# Nanobody design against a helical antitoxin site

A histidine, the second of an adjacent pair, sits among hydrophobic and charged side chains at a mostly helical site on the antitoxin subunit of a Desulfobacterales toxin-antitoxin system. The binder designed against it is a nanobody. All structures here are computed, and each effect comes from comparing modelled interfaces, with nothing measured.

Target sequence: MSDLIKENFQKILQSLEMIKKRFETIKTPDDFVLSNEGITLLDSISMRLQVVGELLKKIDKHDNTFLNQYPSIEWQQIMRLRDIISHHYDSIDNEIVFDICTNHITKLETAIREILN

Starting nanobody: QVQLQESGGGLVQAGGSLRLSCVASGRTDIIEMMVWFRQAPGKERKFVAAIMGSMPFYAESVKGRFTISRDNAKNTVHLQMNSLKPEDTAVYYCHSLLRGSSESYWGKGTQVTVSS

Predicted structure:
Amino acid sequence: MSDLIKENFQKILQSLEMIKKRFETIKTPDDFVLSNEGITLLDSISMRLQVVGELLKKIDKHDNTFLNQYPSIEWQQIMRLRDIISHHYDSIDNEIVFDICTNHITKLETAIREILN
Amino acid sequence: QVQLQESGGGLVQAGGSLRLSCVASGRTDIIEMMVWFRQAPGKERKFVAAIMGSMPFYAESVKGRFTISRDNAKNTVHLQMNSLKPEDTAVYYCHSLLRGSSESYWGKGTQVTVSS
């Protein structure tokens, strides 16, 4: 595994840890939109998700076969998630981001830790 | 240039189940995400569930009761709705989002009515 791939996965893990920490005070999707603090958390988590997608694109551009070794993860969908968030969904971002934080972050984190091990 | 056709709506008693289908045709190769929305009378459309590849997403209000799935061979997305409540009464719309574009397409909707 090249140094570039390893470095980008380590940055992805850092971003996932930031998402988990920022999500700690959010109990329902409405918490993201009912206060200025919630809106700030939604924006900051969404930015981290965008960074994750960009880092995965750098890995794929460097070696377009590497991610295919781990087919249990939907890498292409994760890379494109930022486009969906930014282009289409002003009114549903809180529901999708909440579900990502509760149901998808841990699976991705576990897979990346196995890749790096 | 994508056409979407919903089916499977109807009248059901509270606690019952329905299975909605959305068949996509046309340029299905550029569809990035398939989404179910619902709209109750006098209300705005609300997100229900989405699927991107095999990655599902759910509104908190339906999580654990609804399951979204995809049949790639038939370009069809399903929404299995269990433990239905009167609050689930709405027109359910299938919606497609395209790769690399702000373009999106809507189906005509299918009515779901849950009686007490």

Residues are numbered sequentially along each chain, without an antibody numbering scheme. Every substitution is in the binder, and each round is compared with the running best, initially the starting nanobody.

## CDR2 and the surface it faces

Round 1. The binder's F57, in CDR2, rests against target I96, I100 and H104. What does F57T do?

Prediction: Computed binding goes down sharply, and no reliable binding pose emerges. Threonine is small and partly polar, so it probably cannot cover the two isoleucines as a phenyl ring does.

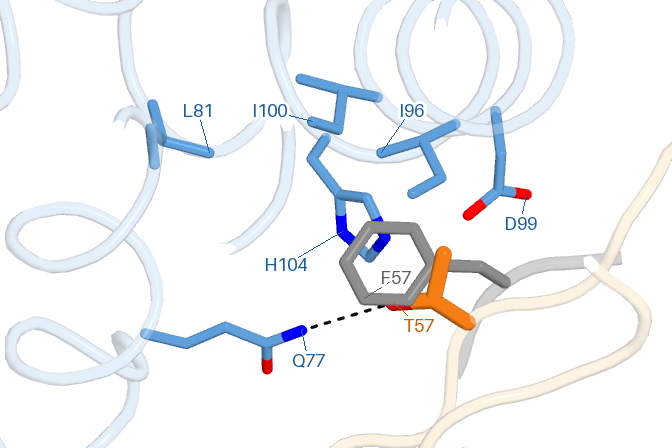
F57T with target Q77, L81, I96, D99, I100 and H104, showing the old side chain in gray, the new one in orange and target residues in blue. In every panel, a dashed line is a polar contact in that particular model; the text counts only contacts that most of the models share.

Round 2. S54 in CDR2 forms a hydrogen bond with target E74. How does S54Q fare?

Prediction: Predicted binding is improved, and S54Q joins the running best. The glutamine only grazes E74 and the hydrogen bond is gone, so the contacts do not explain the gain.

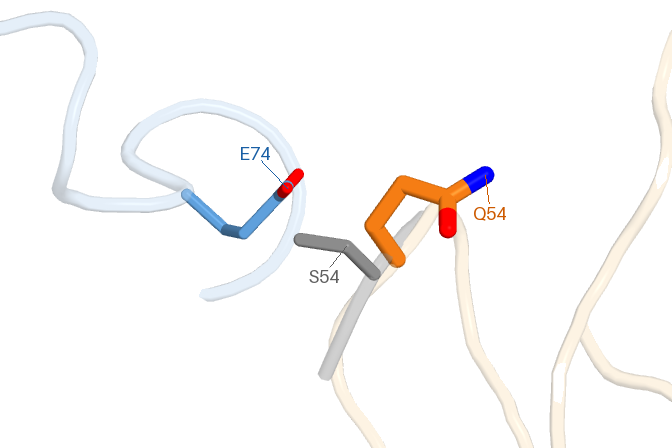
S54Q beside target E74.

Round 3. The binder's A59, also in CDR2, lightly brushes target E95. What follows from A59E?

Prediction: The substitution is predicted to be very damaging and is dropped. Contact with E95 stays marginal, while binder M55 loses target H104 and binder E60 loses target P29. Repulsion between the new glutamate and E95 may unsettle this stretch.

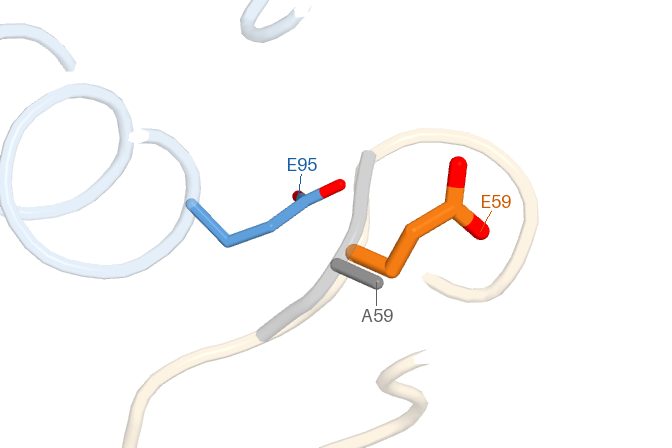
A59E beside target E95.

## The CDR3 and CDR2 loops

Round 4. S101 in CDR3 makes a backbone hydrogen bond to target H88. What is the effect of S101G?

Prediction: Predicted binding is essentially unchanged, so the running best keeps its serine. The glycine just grazes target H87, and binder F57 gains contact with target L81. The lost hydrogen bond is either dispensable or offset by that packing.

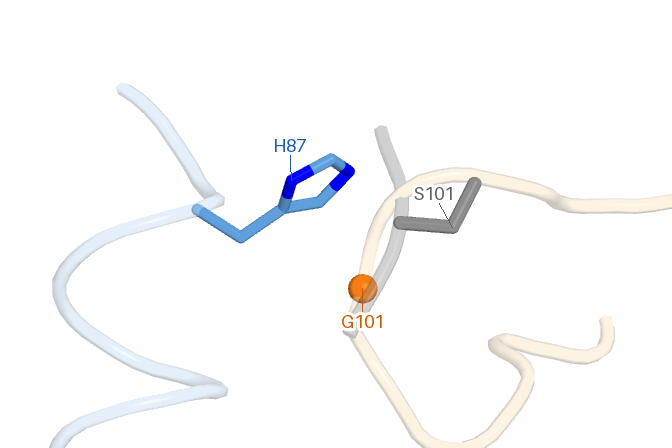
S101G beside target H87.

Round 5. F57Y adds a hydroxyl to the binder ring that lies on target I96, I100 and H104. How does it rank?

Prediction: It ranks far lower, and the model cannot place the binder with confidence. Aromatic character alone seems insufficient, perhaps because this greasy patch offers the hydroxyl neither room nor a partner.

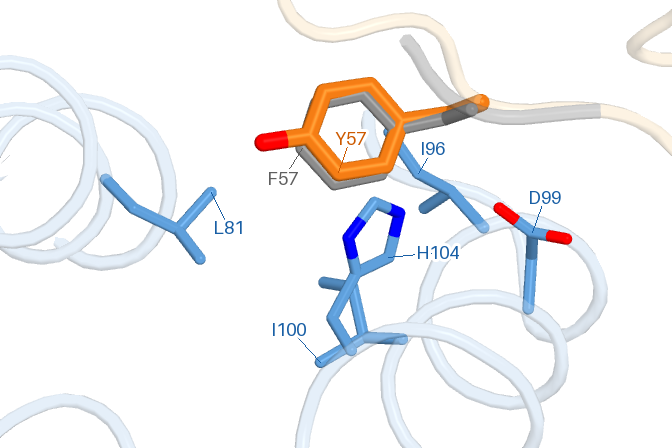
F57Y with target L81, I96, D99, I100 and H104.

Round 6. G53 in CDR2 makes only faint contact with target Q77. What happens with G53R?

Prediction: Computed binding drops steeply, and the glycine stays. The arginine lies against Q77, but the binder shifts: its E32 loses packing with target R80 and I84, and its M52 leaves target L81. The added bulk probably displaces the loop, so one new contact costs several established ones.

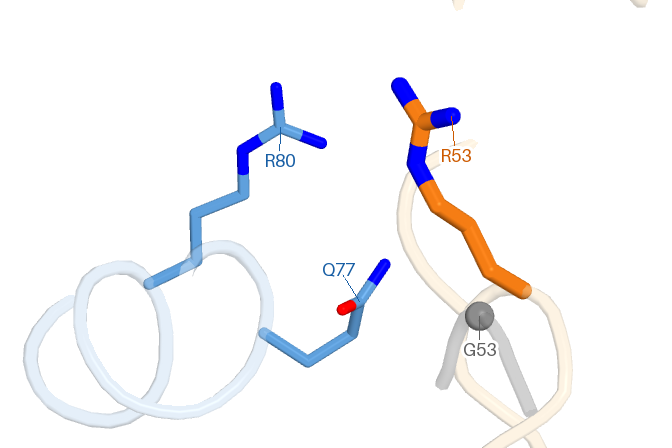
G53R with target Q77 and R80.

Round 7. The backbones of binder P56 and S101 hydrogen-bond to target H104 and H88 respectively, and binder S102 skims target H87 and H88. What does P56E/S101P/S102G do?

Prediction: The combination is predicted to impair binding severely and yields no dependable pose. Removing a proline from CDR2 while adding proline and glycine to CDR3 could reshape both loops, though no single substitution can be blamed.

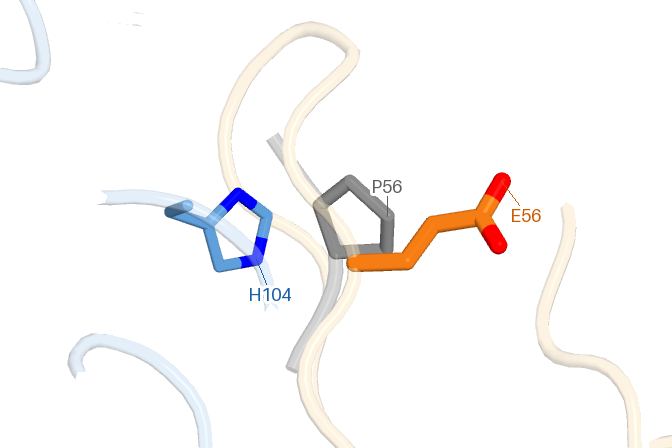
P56E beside target H104.

## Binder position 52 and its neighbours

Round 8. M52 in CDR2 lies across target Q77, L81 and I84, binder Q54 grazes target E74, and S104 in CDR3 has no lasting target contact. How does M52S/Q54S/S104D fare?

Prediction: Predicted binding is greatly reduced, with no credible placement of the binder. Serine at 52 would leave hydrophobic surface uncovered, but the round also undoes S54Q and adds a charge, so the cause is uncertain.

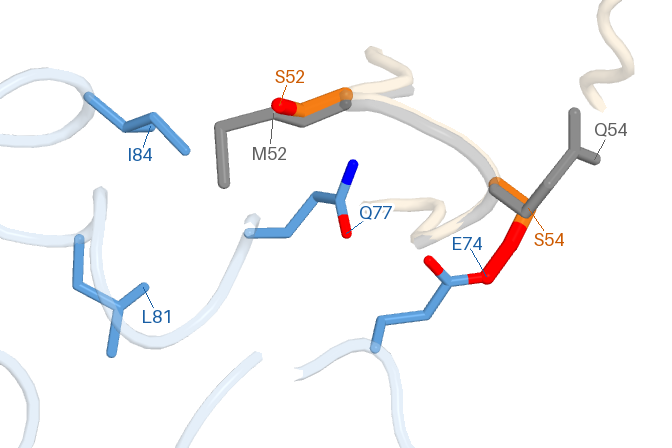
M52S and Q54S with target E74, Q77, L81 and I84.

Round 9. F57Q puts a flexible amide where the binder's ring meets target I96, I100 and H104. What is the result?

Prediction: This variant ranks far lower and has no trustworthy pose. Glutamine has reach but is polar at its tip, which again suggests that the patch favors a wholly nonpolar ring.

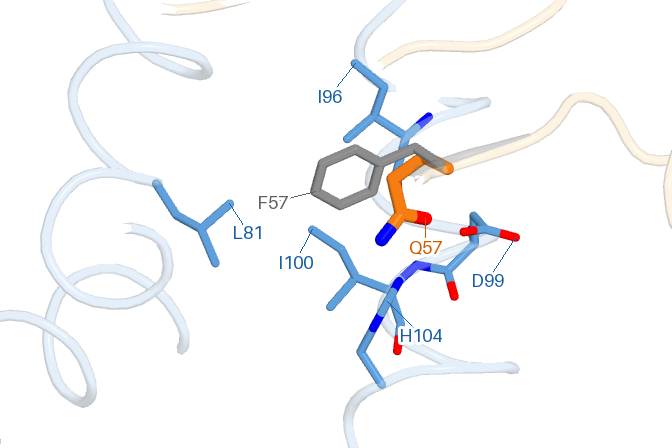
F57Q, laid onto the earlier design's pose, with target L81, I96, D99, I100 and H104.

Round 10. M52V places a different hydrophobic residue at the binder position touching target Q77, L81 and I84. What does it do?

Prediction: Computed binding goes down heavily, and the model settles on no convincing complex. Valine is shorter and branches next to the backbone, so it may both fall short of the target and crowd its own loop.

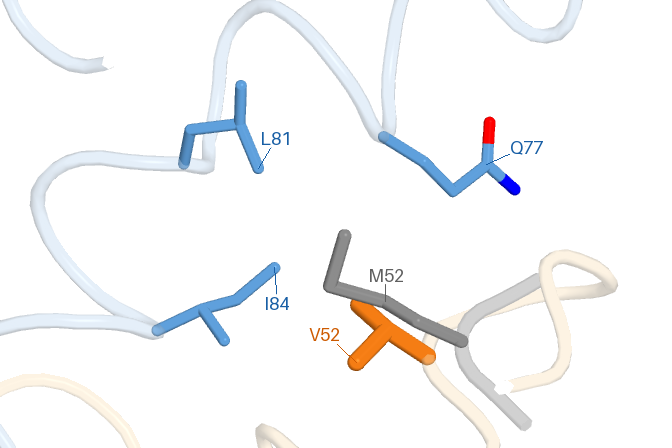
M52V with target Q77, L81 and I84.

Round 11. Binder P56 bonds through its backbone to target H104, while in CDR3, L97 leans on target H88 and L98 only brushes it. How does P56I/L97F/L98Y rank?

Prediction: It ranks far lower and is set aside. I56 keeps the backbone bond, F97 still meets H88, and binder Q54 moves against target E74, while Y98 makes no steady contact. These modest changes do not account for so large a loss.

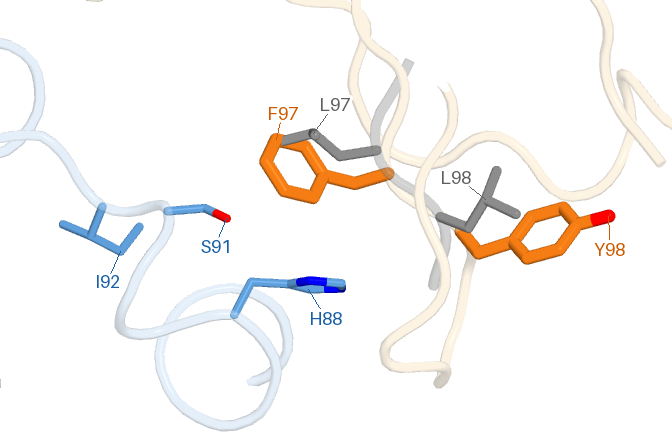
L97F and L98Y with target H88, S91 and I92.

Round 12. Binder M52 covers target Q77, L81 and I84, G53 grazes Q77, and the S101 backbone bonds to target H88. What comes of M52R/G53S/S101P?

Prediction: The trio is predicted to be highly damaging, leaving no reliable pose. Arginine would bring a charge onto hydrophobic surface near target R80, although either of the other substitutions could also contribute.

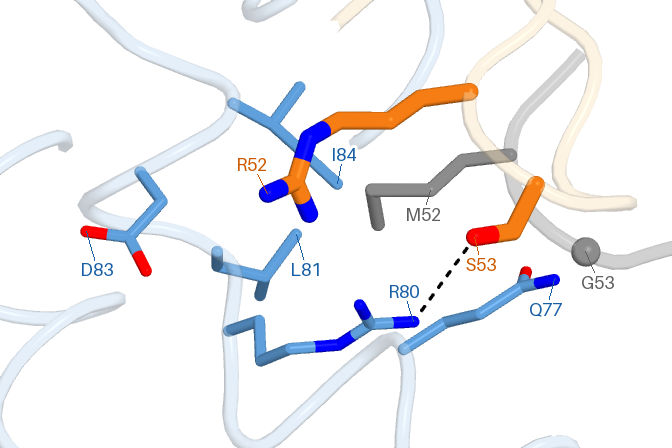
M52R and G53S with target Q77, R80, L81, D83 and I84.

## CDR2 near target D99 and H104

Round 13. In the running best, Y58 of CDR2 only lightly touches target E95 and D99. What is the effect of Y58H?

Prediction: Y58H is predicted to improve binding and enters the running best. The histidine itself just brushes D99, but binder F57 gains contact with target L81 and binder L97 with target Y89. The benefit may be indirect, with the smaller ring letting the binder settle more closely.

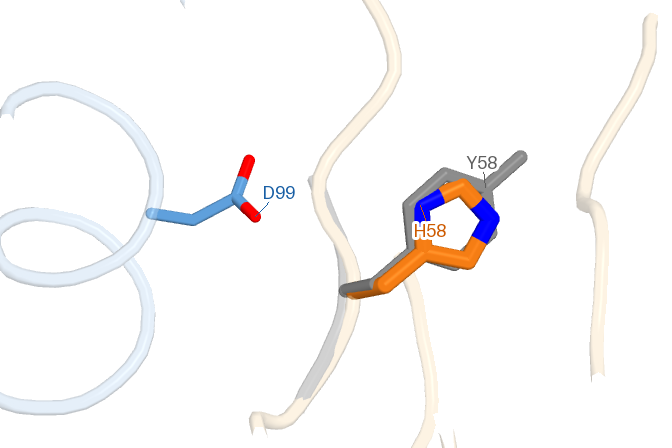
Y58H beside target D99.

Round 14. P56N alters the CDR2 residue whose backbone hydrogen-bonds to target H104. How does it fare?

Prediction: Predicted binding is sharply reduced, so the proline stays. The asparagine only skims target D99 and H104, without the bond. Binder F37 and F47 lose target I92, and M52 loses target I84, while new contacts form with target S91, D93 and E95. Proline's rigidity probably helps hold the loop in register.

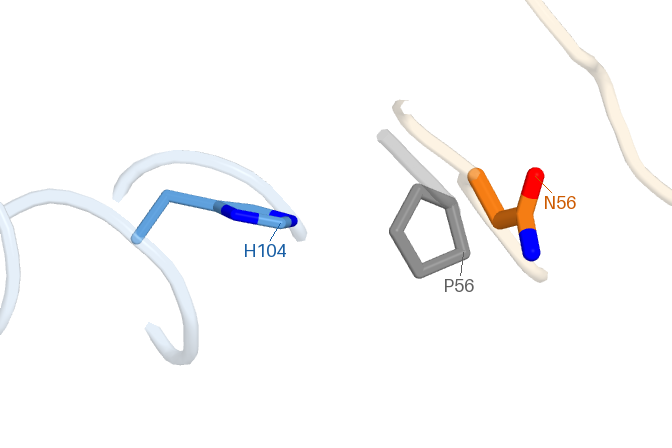
P56N beside target H104.

## The target's face from Q77 to Y89

Round 15. M52A trims the binder side chain spanning target Q77, L81 and I84 to a methyl group. What happens?

Prediction: Computed binding goes down, though less than with valine, and M52 stays. Alanine reaches only I84, binder F57 and L97 lose target L81 and Y89 respectively, and binder E32 comes near the like-charged target D83. Alanine probably underfills the space but avoids valine's awkward branching.

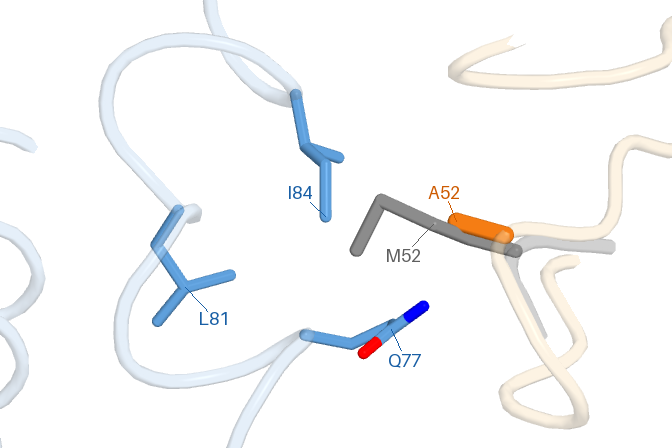
M52A with target Q77, L81 and I84.

Round 16. Binder M52 touches target Q77, L81 and I84, L97 rests on target H88 and Y89, and S104 makes no steady contact. What does M52L/L97H/S104H do?

Prediction: The set is predicted to be advantageous, and all three substitutions pass into the running best. L52 keeps methionine's partners. H97 lies against target I84 and H88 and hydrogen-bonds to Y89, while the binder's new H104 both stacks against and hydrogen-bonds to target H88. Histidine's mix of ring surface and polar atoms plausibly suits this aromatic pair, but the credit cannot be divided.

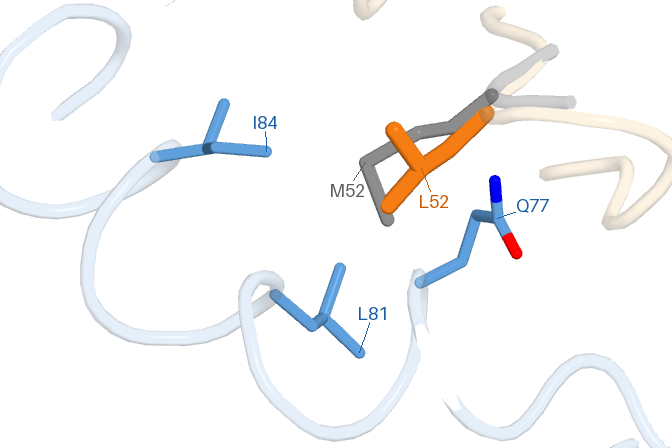
M52L with target Q77, L81 and I84.

Round 17. Binder Q54 grazes target E74, H97 engages target I84, H88 and Y89, and binder H104 engages H88. How does Q54S/H97P/H104S rank?

Prediction: It ranks far lower and is not kept. S54 regains its hydrogen bond to E74, but P97 touches only Y89 and S104 has no steady partner. Binder L52 and F57 lose target L81 and binder V35 loses Y89, despite new contacts with target I96 and D99. The missing histidine interactions may explain much of the loss, though no substitution is isolated.

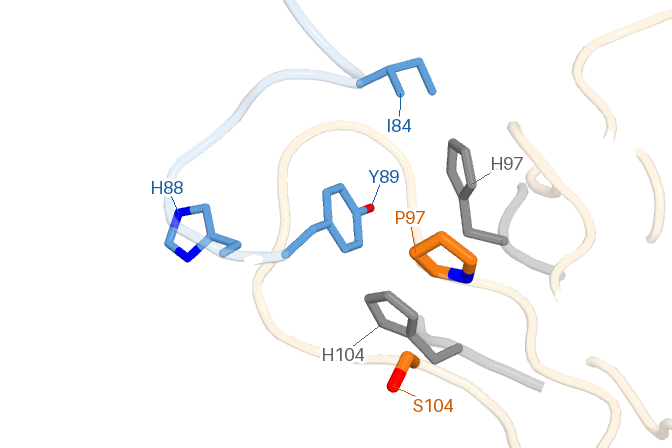
H97P and H104S with target I84, H88 and Y89.

Round 18. Binder F57 now contacts target L81 as well as I96, I100 and H104. What does F57T do in this setting?

Prediction: Once more, predicted binding is greatly reduced and no dependable pose appears. The gains elsewhere apparently cannot replace the ring's packing.

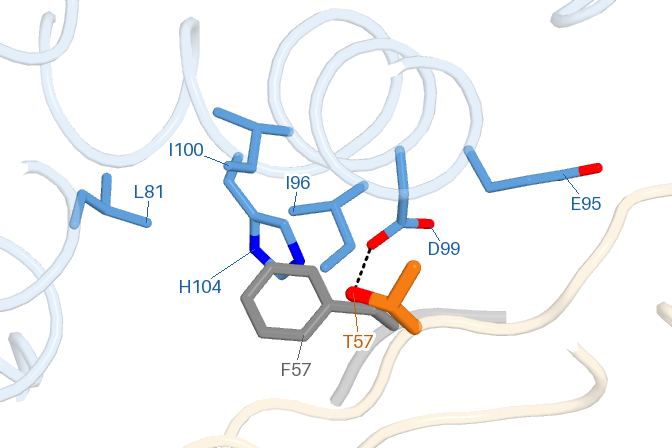
F57T with target L81, E95, I96, D99, I100 and H104.

## The whole interface

The best design comes from round 16 and carries M52L/S54Q/Y58H/L97H/S104H. It ranks far higher than the start, and its interface is modelled with confidence.

Final nanobody: QVQLQESGGGLVQAGGSLRLSCVASGRTDIIEMMVWFRQAPGKERKFVAAILGQMPFHAESVKGRFTISRDNAKNTVHLQMNSLKPEDTAVYYCHSHLRGSSEHYWGKGTQVTVSS

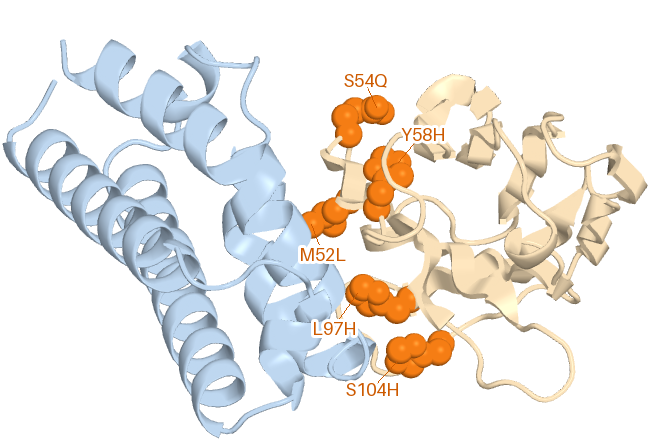
The final complex, with the target in pale blue, the binder in pale orange and side chains that differ from the start as orange spheres.

## What this target wants from a binder

The predictions favor a hydrophobic core supplied by CDR2. Binder position 57 calls for phenylalanine against target L81, I96, I100 and H104. Position 52 suits a long nonpolar side chain, methionine or leucine, across target Q77, L81 and I84. Glycine at 53 and proline at 56 appear to preserve the loop's fit, while glutamine at 54 and histidine at 58 help despite little direct contact.

In CDR3, the favored design offers histidines at 97 and 104 to target H88 and Y89, though these are tested only in combination. Other binder contacts are present but never varied: E32 forms a salt bridge with target R80, F37 and F47 cover target I92, and M55 lies against target E74, I78 and H104.

The predictions argue against threonine, glutamine or even tyrosine at binder position 57, short or β-branched residues at 52, arginine's bulk at 53, asparagine at 56, and an acidic side chain at 59 beside target E95.